Substitutions in a minibinder against a YkgJ family cysteine cluster protein

The target is a YkgJ family cysteine cluster protein from Desulfobacterales, possibly a single domain of it.

Target sequence: MQHEEIQLSPEQAISAVCLDFRGYSPQTLLFSEILRTLFAGRITYKREPGHAGIWVSDDGGSRLRYLADTDLIEFMCRLILHSDLSSEQLVVLCRRVFQIPSRVAPATDGVRWHIVLETDMAEFQCRRCGRCCRELDYKDGMTAGDAARLETLGRKDVLKWVGITRTGEGKARYRMWVVPGTNQPAGICPFLKQGRTPDQYRCAIHDVKPWICRNYPVSRKHAMMTGCPGFDR

Starting binder, 84 residues: MTKEEKKEKLDILKEILWRLFQKYGFRRKGGKWKPRYSAIDAKEFEELLKNFNINVSSFSKNGAKFEQIIIALEDKIEEIIEEL

Here is the predicted structure of the unmutated complex.
Amino acid sequence: MQHEEIQLSPEQAISAVCLDFRGYSPQTLLFSEILRTLFAGRITYKREPGHAGIWVSDDGGSRLRYLADTDLIEFMCRLILHSDLSSEQLVVLCRRVFQIPSRVAPATDGVRWHIVLETDMAEFQCRRCGRCCRELDYKDGMTAGDAARLETLGRKDVLKWVGITRTGEGKARYRMWVVPGTNQPAGICPFLKQGRTPDQYRCAIHDVKPWICRNYPVSRKHAMMTGCPGFDR
Amino acid sequence: MTKEEKKEKLDILKEILWRLFQKYGFRRKGGKWKPRYSAIDAKEFEELLKNFNINVSSFSKNGAKFEQIIIALEDKIEEIIEEL
Repeated sequence: MQHEEIQLSPEQAISAVCLDFRGYSPQTLLFSEILRTLFAGRITYKREPGHAGIWVSDDGGSRLRYLADTDLIEFMCRLILHSDLSSEQLVVLCRRVFQIPSRVAPATDGVRWHIVLETDMAEFQCRRCGRCCRELDYKDGMTAGDAARLETLGRKDVLKWVGITRTGEGKARYRMWVVPGTNQPAGICPFLKQGRTPDQYRCAIHDVKPWICRNYPVSRKHAMMTGCPGFDR
Repeated sequence: MTKEEKKEKLDILKEILWRLFQKYGFRRKGGKWKPRYSAIDAKEFEELLKNFNINVSSFSKNGAKFEQIIIALEDKIEEIIEEL
């Protein structure tokens, strides 16, 4: 079985971990495991049953404060960023956060080290179940680049379903999908079509899928967390 | 309970958590992946969860919210890890 490898500098690995932390609602079990395994003796923590937050101390302190939601995520990001983790600690962190094999590798100059992640995206097979198209809310996921690509390709048939609004800073926001000529949400993606069998679906615009649709899922973890069966055996 | 029995229970609980994520999942909202807040039909998991003292029928008259079930599972997993 062949795996693709991604090499990250220590700074890139920390940045990727913090992106993962910020990309989900607080992953409290993961945070507890990180605190227990990498910060024993530095951070005291306590979870209360039925609560989504964690009581935590400052680094080296003993006084606890309750953190939840964004405050908890930002605490964990600051902690990781400022803890001067060793290469072995950072590998443990990456393995737990990304749930893939990870190792330390020397740089070509022999002085620095990198984290190597062994991704398993080559094992992914879309099962055409239509779940992500029906159940995942991609309304705010279209980019200006996606829209420009559709314009360059002359795909007015797709563009008429794109809602364009200005934010307070004059920046365009592209919403997929709105009923053409209106501001009303289309509901189910208008390009989701029945496949050959009742339990299979296809994308009528597969050739020009927006980036967020084309790159879903980004990992086995992401598929697991969002209900994609594409890694099932 | 022995150390081996605790490890087996952890494996079972993590498998239940995986199956719940796979069936119901997180949803994208406000640029983030958030747990589904609506009630789900957790009936196929009810007996397995009861074996760990998680009674999904007590969470809501109209079915348990996915978030509530995930929190209860995470609480049980942490409890067993603390005992190891």

The site spans several target segments: Gly23 to Leu29, the region around Arg47, the stretch from Arg131 to Asp140, and the helix bearing Met224 and Met225. The binder meets it with its first helix, the following loop and its third helix. All structures and outcomes here are computed, and none has been confirmed by experiment. Substitutions always refer to the binder, and the starting design is the first lead.

1. The first mutant is F26K + R28D + W33F, all in the loop. Binder Phe26 rests on target Met225, Arg28 pairs with target Asp140, and Trp33 lies against target Tyr24, Leu136 and Tyr138 while hydrogen bonding to His222. Predicted binding is reduced, and no reliable complex emerges. Charge reversal beside Asp140 and the loss of nonpolar surface could both contribute.

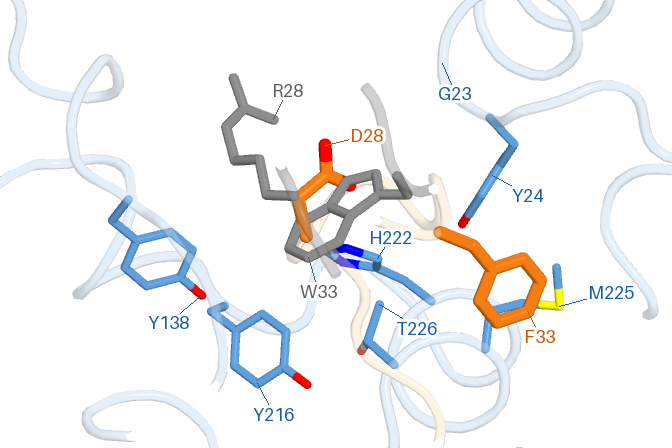
W33F and R28D overlaid on the earlier pose near target Tyr24, Tyr138 and His222, with old side chains gray, new ones orange and target residues blue. Here and below, any dashes link polar atoms that lie close in one sampled model; the description keeps to bonds found in a majority of the models.

2. In F26I + R36Q + I81L, the residues replaced are Phe26, on target Met225; loop residue Arg36, salt-bridged to target Glu135; and third-helix Ile81, against target Arg36. Predicted binding is greatly improved, and this mutant becomes the current lead. The binder shifts, placing Ile26 on target Tyr24 and Thr226, while Gln36 and Leu81 find no lasting partner. Backbone hydrogen bonds to target Arg131 and Gly23 are lost, but binder Glu15 gains target Arg220 and Met224, and Trp18 reaches target Gln99. The compact isoleucine may permit better seating, although its effect is not isolated.

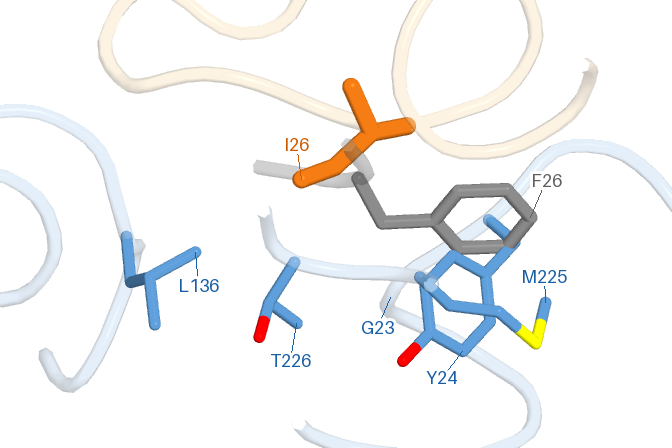
F26I beside target Tyr24, Met225 and Thr226.

3. W33S + I71D alters Trp33, now lying on target Tyr24 and Ser25, and third-helix Ile71, which covers target Gly50, His51 and Ala52. Predicted binding is sharply reduced, with no dependable placement of the binder. Serine gives up a broad ring, and aspartate probably pays to shed water where a nonpolar side chain sat.

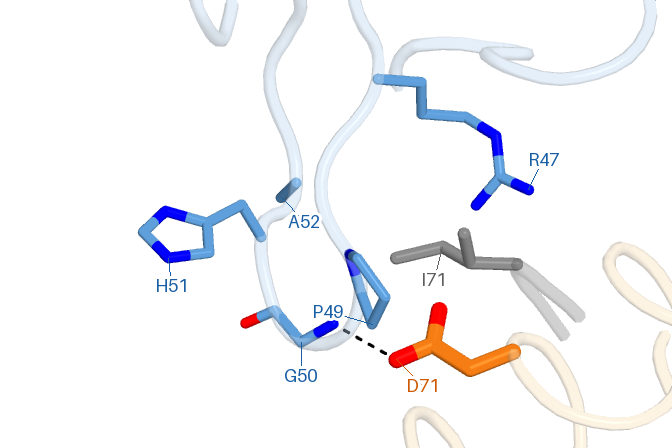
I71D at the target loop containing Gly50, His51 and Ala52.

4. W18L + D75Y changes both contacting helices. Binder Trp18 sits among target Gln99, Lys221, Met224 and Met225, while Asp75 pairs with target Arg47 and hydrogen bonds to the Gly50 backbone. The result is a large reduction in predicted binding and an uncertain pose. Leucine likely covers too little of the methionine patch, and tyrosine cannot supply the negative charge.

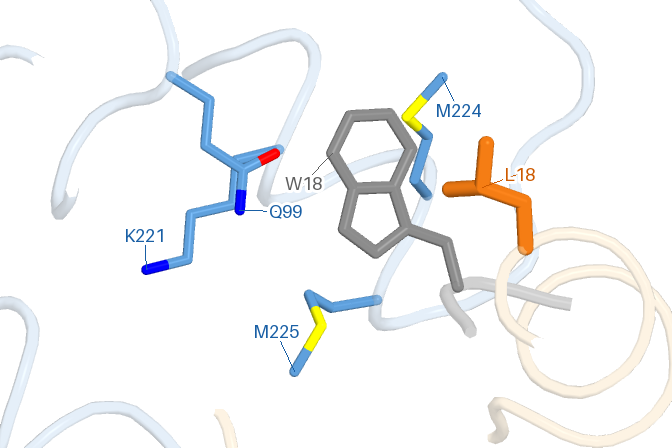
W18L among target Gln99, Lys221, Met224 and Met225.

5. I70V + L81Q involves third-helix residues with little direct contact: Ile70 grazes target Ser25, and Leu81 has no regular partner. Predicted binding is improved, and both substitutions are carried into the current lead. Gln81 hydrogen bonds to target Glu33, whereas Val70 stays clear of the target. Binder Lys29 also gains target Asp137 and Glu67 gains Ala52, while Trp33 leaves Tyr24. An amide plausibly suits the acidic neighbor better than leucine, though the valine may contribute indirectly.

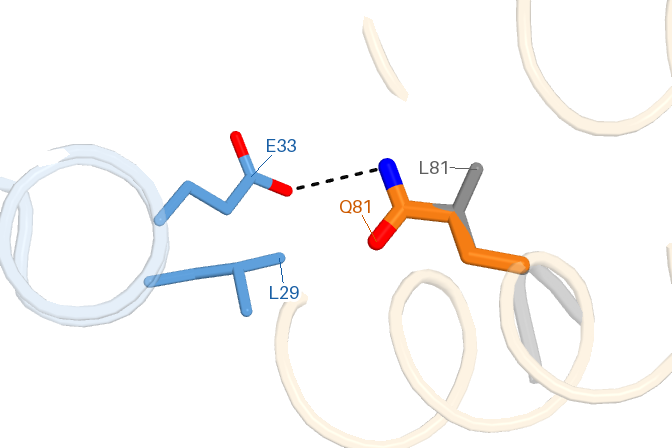
L81Q near target Leu29 and Glu33.

6. W18V + Y37R + Q81K replaces Trp18 on the target's methionine patch, loop residue Tyr37, which lacks a stable contact, and Gln81, bonded to target Glu33. Predicted binding is strongly reduced, and the complex is poorly defined. Lysine could in principle pair with Glu33, so suspicion falls more on valine, which, like leucine earlier, removes the large ring at position 18.

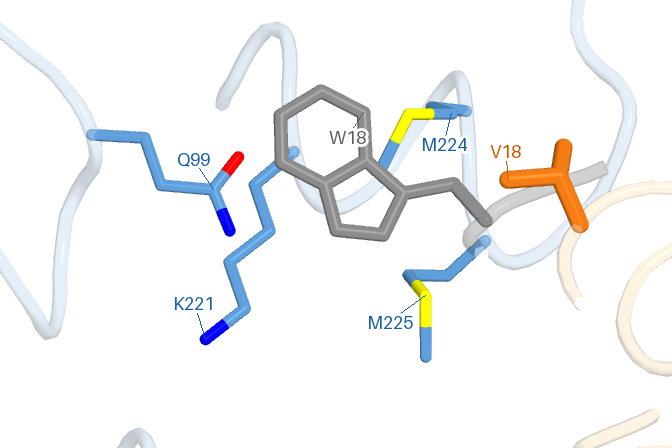
W18V facing target Gln99, Lys221, Met224 and Met225.

7. R27S + E74W exchanges two charged residues. Loop residue Arg27 lies along target Gly23 and Tyr24, bonding to their backbone and pairing with Asp69. Third-helix Glu74 hydrogen bonds to the backbone of target Thr28 and Leu29 and pairs with Arg47. A large reduction in predicted binding follows, without a credible pose. Serine is probably too short to reach Asp69, and tryptophan lacks the carboxylate that links two target segments.

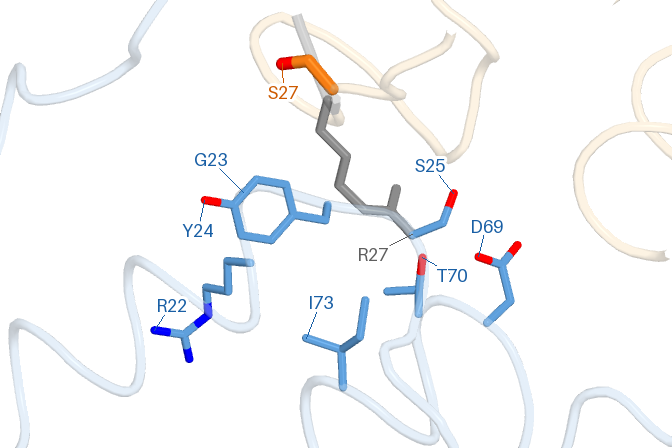
R27S overlaid on the earlier pose beside target Gly23, Tyr24 and Asp69.

8. In E15K + I26Y + I71T, the original residues are first-helix Glu15, paired with target Arg220; Ile26, on target Tyr24 and Thr226; and Ile71, on the target's Gly50 loop. Predicted binding is greatly reduced. Lys15 holds no lasting contact, Tyr26 trades Tyr24 for Leu136, and binder Arg19 leaves target Met224, while Thr71 keeps the same partners. Repulsion between Lys15 and Arg220 is a likely factor, perhaps compounded by the bulkier ring at position 26.

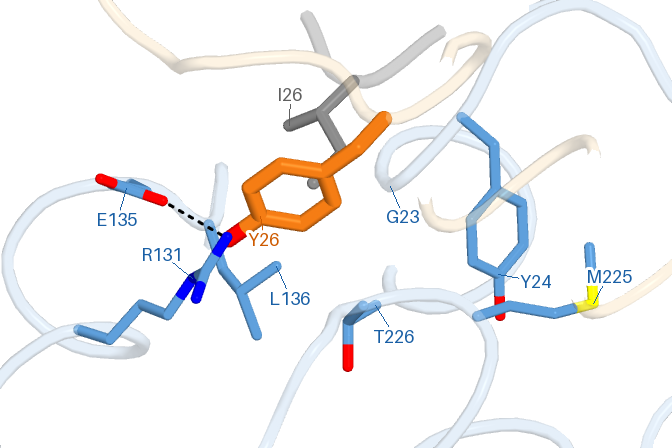
I26Y among target Tyr24, Leu136 and Thr226.

9. I26Y + K29D again replaces Ile26, this time with loop residue Lys29, which hydrogen bonds to the backbone of target Cys133 and lies against Leu136 and Asp137. Predicted binding is much reduced, and the binder has no settled position. Asp29 would bring like charge toward Asp137. Tyrosine's second poor showing is consistent with a preference for isoleucine over aromatic rings here, but does not establish it.

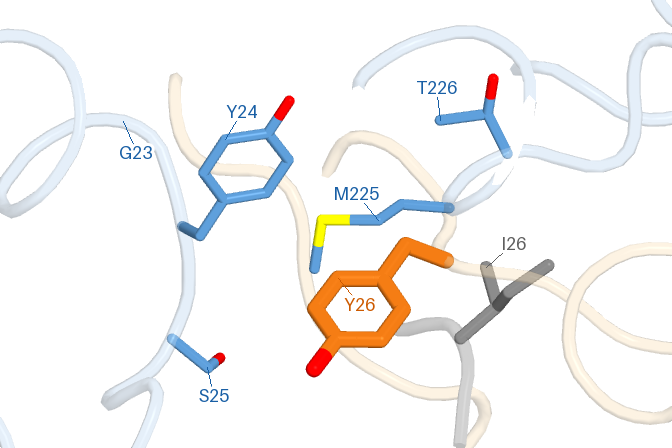
I26Y near target Tyr24, Ser25 and Thr226.

10. G25L + E74R affects Gly25, which ends the first helix and shares a backbone hydrogen bond with target Ser25, and Glu74, the partner of target Arg47. This mutant shows heavily reduced predicted binding and no trustworthy pose. Leucine may crowd the close approach of the backbones, while Arg74 would face another arginine.

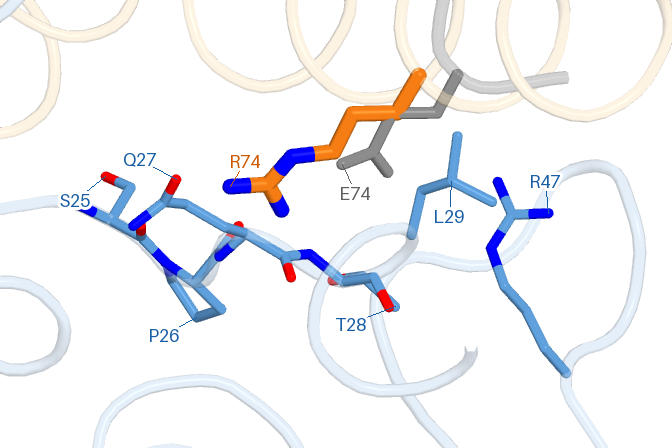
E74R overlaid on the earlier pose near target Thr28, Leu29 and Arg47.

11. E74K + I77M changes third-helix neighbors that both touch target Leu29, with Glu74 also engaging Arg47. Predicted binding is steeply reduced, leaving the arrangement unresolved. Methionine preserves nonpolar character, so the charge reversal at position 74 seems the likelier cause.

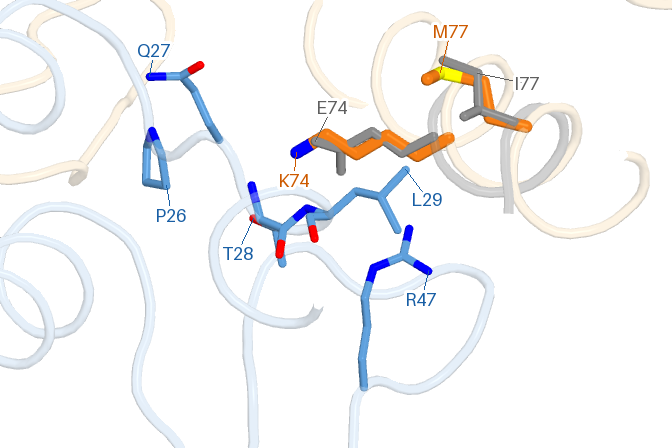
E74K and I77M overlaid on the earlier pose beside target Leu29 and Arg47.

12. R19F + Y37N + E78H replaces first-helix Arg19, against target Met224; Tyr37, without a regular partner; and third-helix Glu78, which touches target Leu29 and pairs with Arg47. The reduction in predicted binding is large, and no convincing complex forms. A mostly neutral histidine would weaken the acidic cluster around Arg47, though the other substitutions may share responsibility.

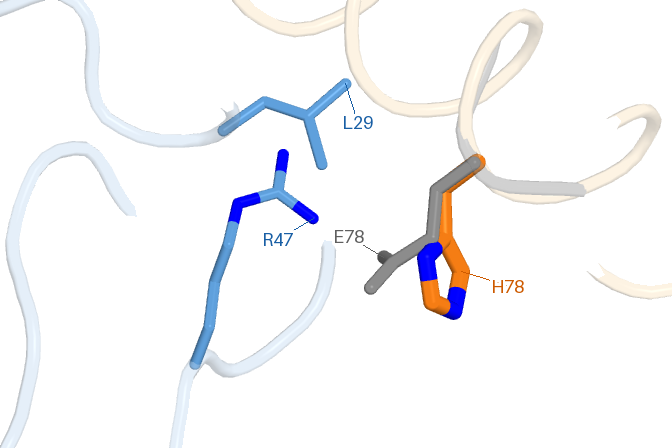
E78H overlaid on the earlier pose next to target Leu29 and Arg47.

13. F66L + E74V puts aliphatic side chains in place of third-helix Phe66, on target Ser25, and Glu74, between target Leu29 and Arg47. Predicted binding is greatly reduced, with the pose in doubt. Valine might still touch Leu29, but it offers neither glutamate's hydrogen bonds nor its charge, and Leu66 provides less surface.

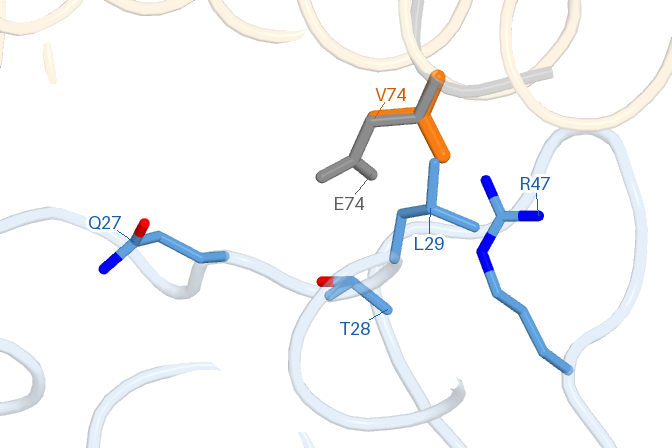
E74V overlaid on the earlier pose near target Thr28, Leu29 and Arg47.

14. E15A + Y37F + E74D alters Glu15, paired with target Arg220; Tyr37, which has no consistent contact; and Glu74, paired with target Arg47. The mutant has much reduced predicted binding and cannot be placed reliably. Alanine forfeits a salt bridge. Aspartate keeps its charge but may be too short to span Arg47 and the Thr28 and Leu29 backbone.

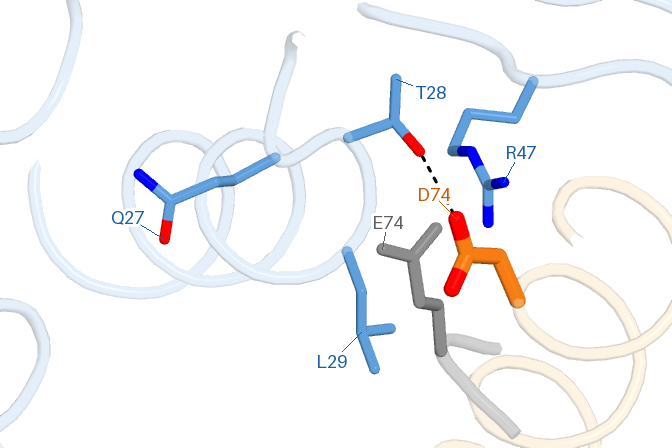
E74D beside target Thr28, Leu29 and Arg47.

15. R27K + K29P + E74D changes Arg27, on target Gly23, Tyr24 and Asp69; Lys29, on target Cys133, Leu136 and Asp137; and Glu74 once more. Predicted binding is sharply reduced. The binder moves: Lys27 forms a backbone bond with target Asp137, Pro29 meets Tyr138, Ile212 and His222, and Asp74 has only a backbone hydrogen bond to Arg47. Binder Arg19 loses target Met224. Retaining the charges at positions 27 and 74 does not preserve their salt bridges here, perhaps because reach matters or proline reshapes the loop.

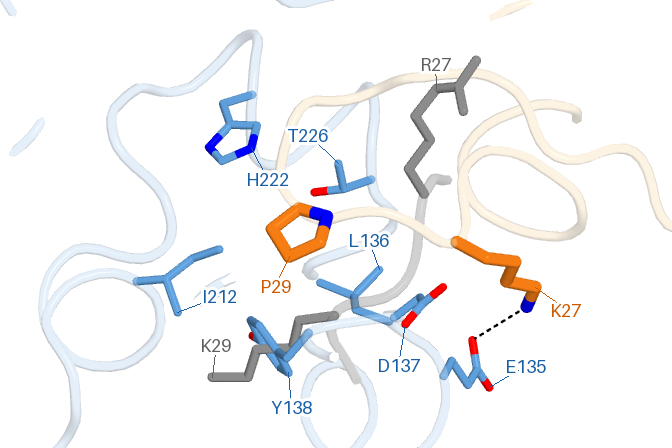
R27K and K29P, with the old binder overlaid on the new pose, near target Asp137, Tyr138, Ile212 and His222.

16. D75A + E78I replaces third-helix acids that both pair with target Arg47, with Asp75 also bonding to the Gly50 backbone. Predicted binding is strongly reduced, and no clear pose remains. Isoleucine could suit nearby target Leu29, but this apparently cannot offset the lost charge pairing.

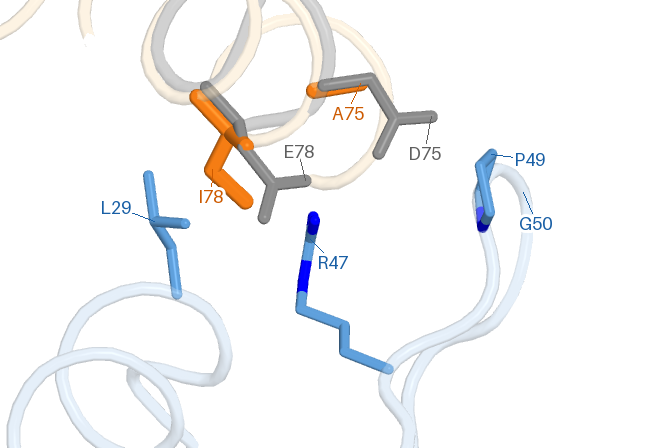
D75A and E78I overlaid on the earlier pose around target Leu29, Arg47 and Gly50.

17. F21V + R27F + E74Q includes first-helix Phe21, which lies between target Met225 and the stretch from Tyr24 to Gln27. Arg27 and Glu74 pair with target Asp69 and Arg47, respectively. The outcome is greatly reduced predicted binding with an ill-defined complex. Valine likely leaves a gap, and neither of the other replacements can form a salt bridge.

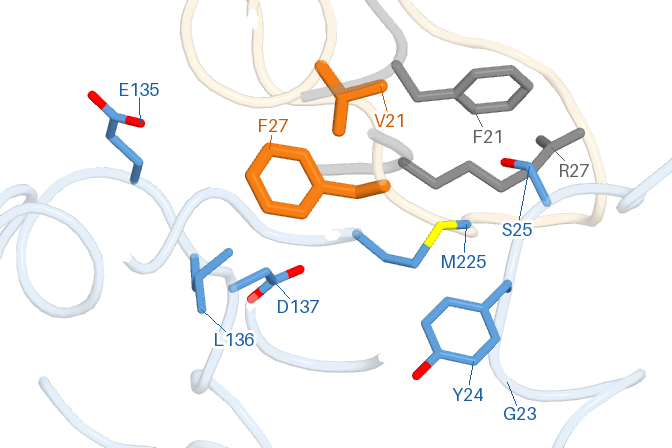
R27F and F21V near target Gly23, Tyr24, Ser25 and Met225.

18. E15R + I77L replaces Glu15, against target Arg220 and Met224, and Ile77, on target Leu29. Predicted binding is much reduced, and the binder's position is uncertain. Leucine is a conservative exchange, so the loss of the acid facing Arg220, shared with the Lys15 and Ala15 mutants, is the more plausible explanation.

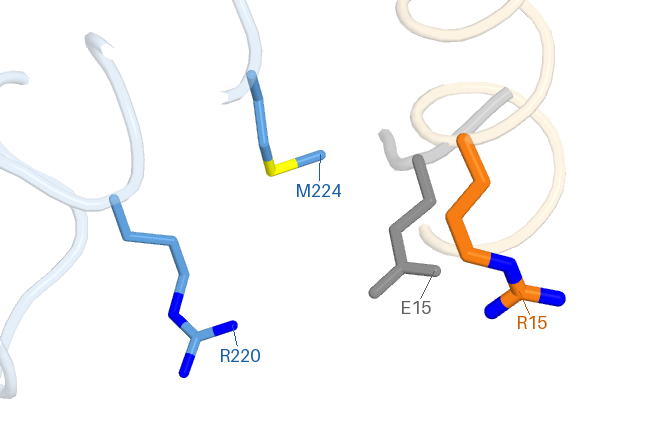
E15R beside target Arg220 and Met224.

The best design overall is mutant 5, which differs from the start by F26I + R36Q + I70V + I81Q. Its predicted binding is greatly improved, and its interface is modelled with confidence.

Final binder: MTKEEKKEKLDILKEILWRLFQKYGIRRKGGKWKPQYSAIDAKEFEELLKNFNINVSSFSKNGAKFEQIVIALEDKIEEIQEEL

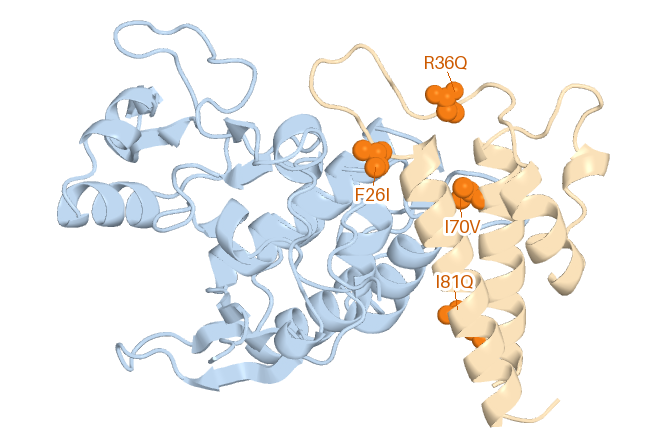
The final complex, with the target pale blue, the binder pale orange and side chains that differ from the start as orange spheres.

Because every mutant combines substitutions, preferences at individual positions remain inferences. On the binder's first helix, the predictions favor glutamate at 15 opposite target Arg220, large aromatics at 18 and 21 over the methionine patch, and glycine at 25 for close backbone contact. In the loop, they favor isoleucine at 26 against target Tyr24 and Thr226, arginine at 27 reaching Asp69, and lysine at 29 beside Asp137.

On the third helix, the predictions favor Glu74, Asp75 and Glu78 around target Arg47, with glutamate's full length at 74. Nonpolar Ile71 and Ile77 cover the target's Gly50 loop and Leu29, and Gln81 offers an amide to Glu33. The changes to avoid are neutralizing or reversing the interface charges, shrinking the first-helix aromatics, and adding bulk at positions 25 and 26.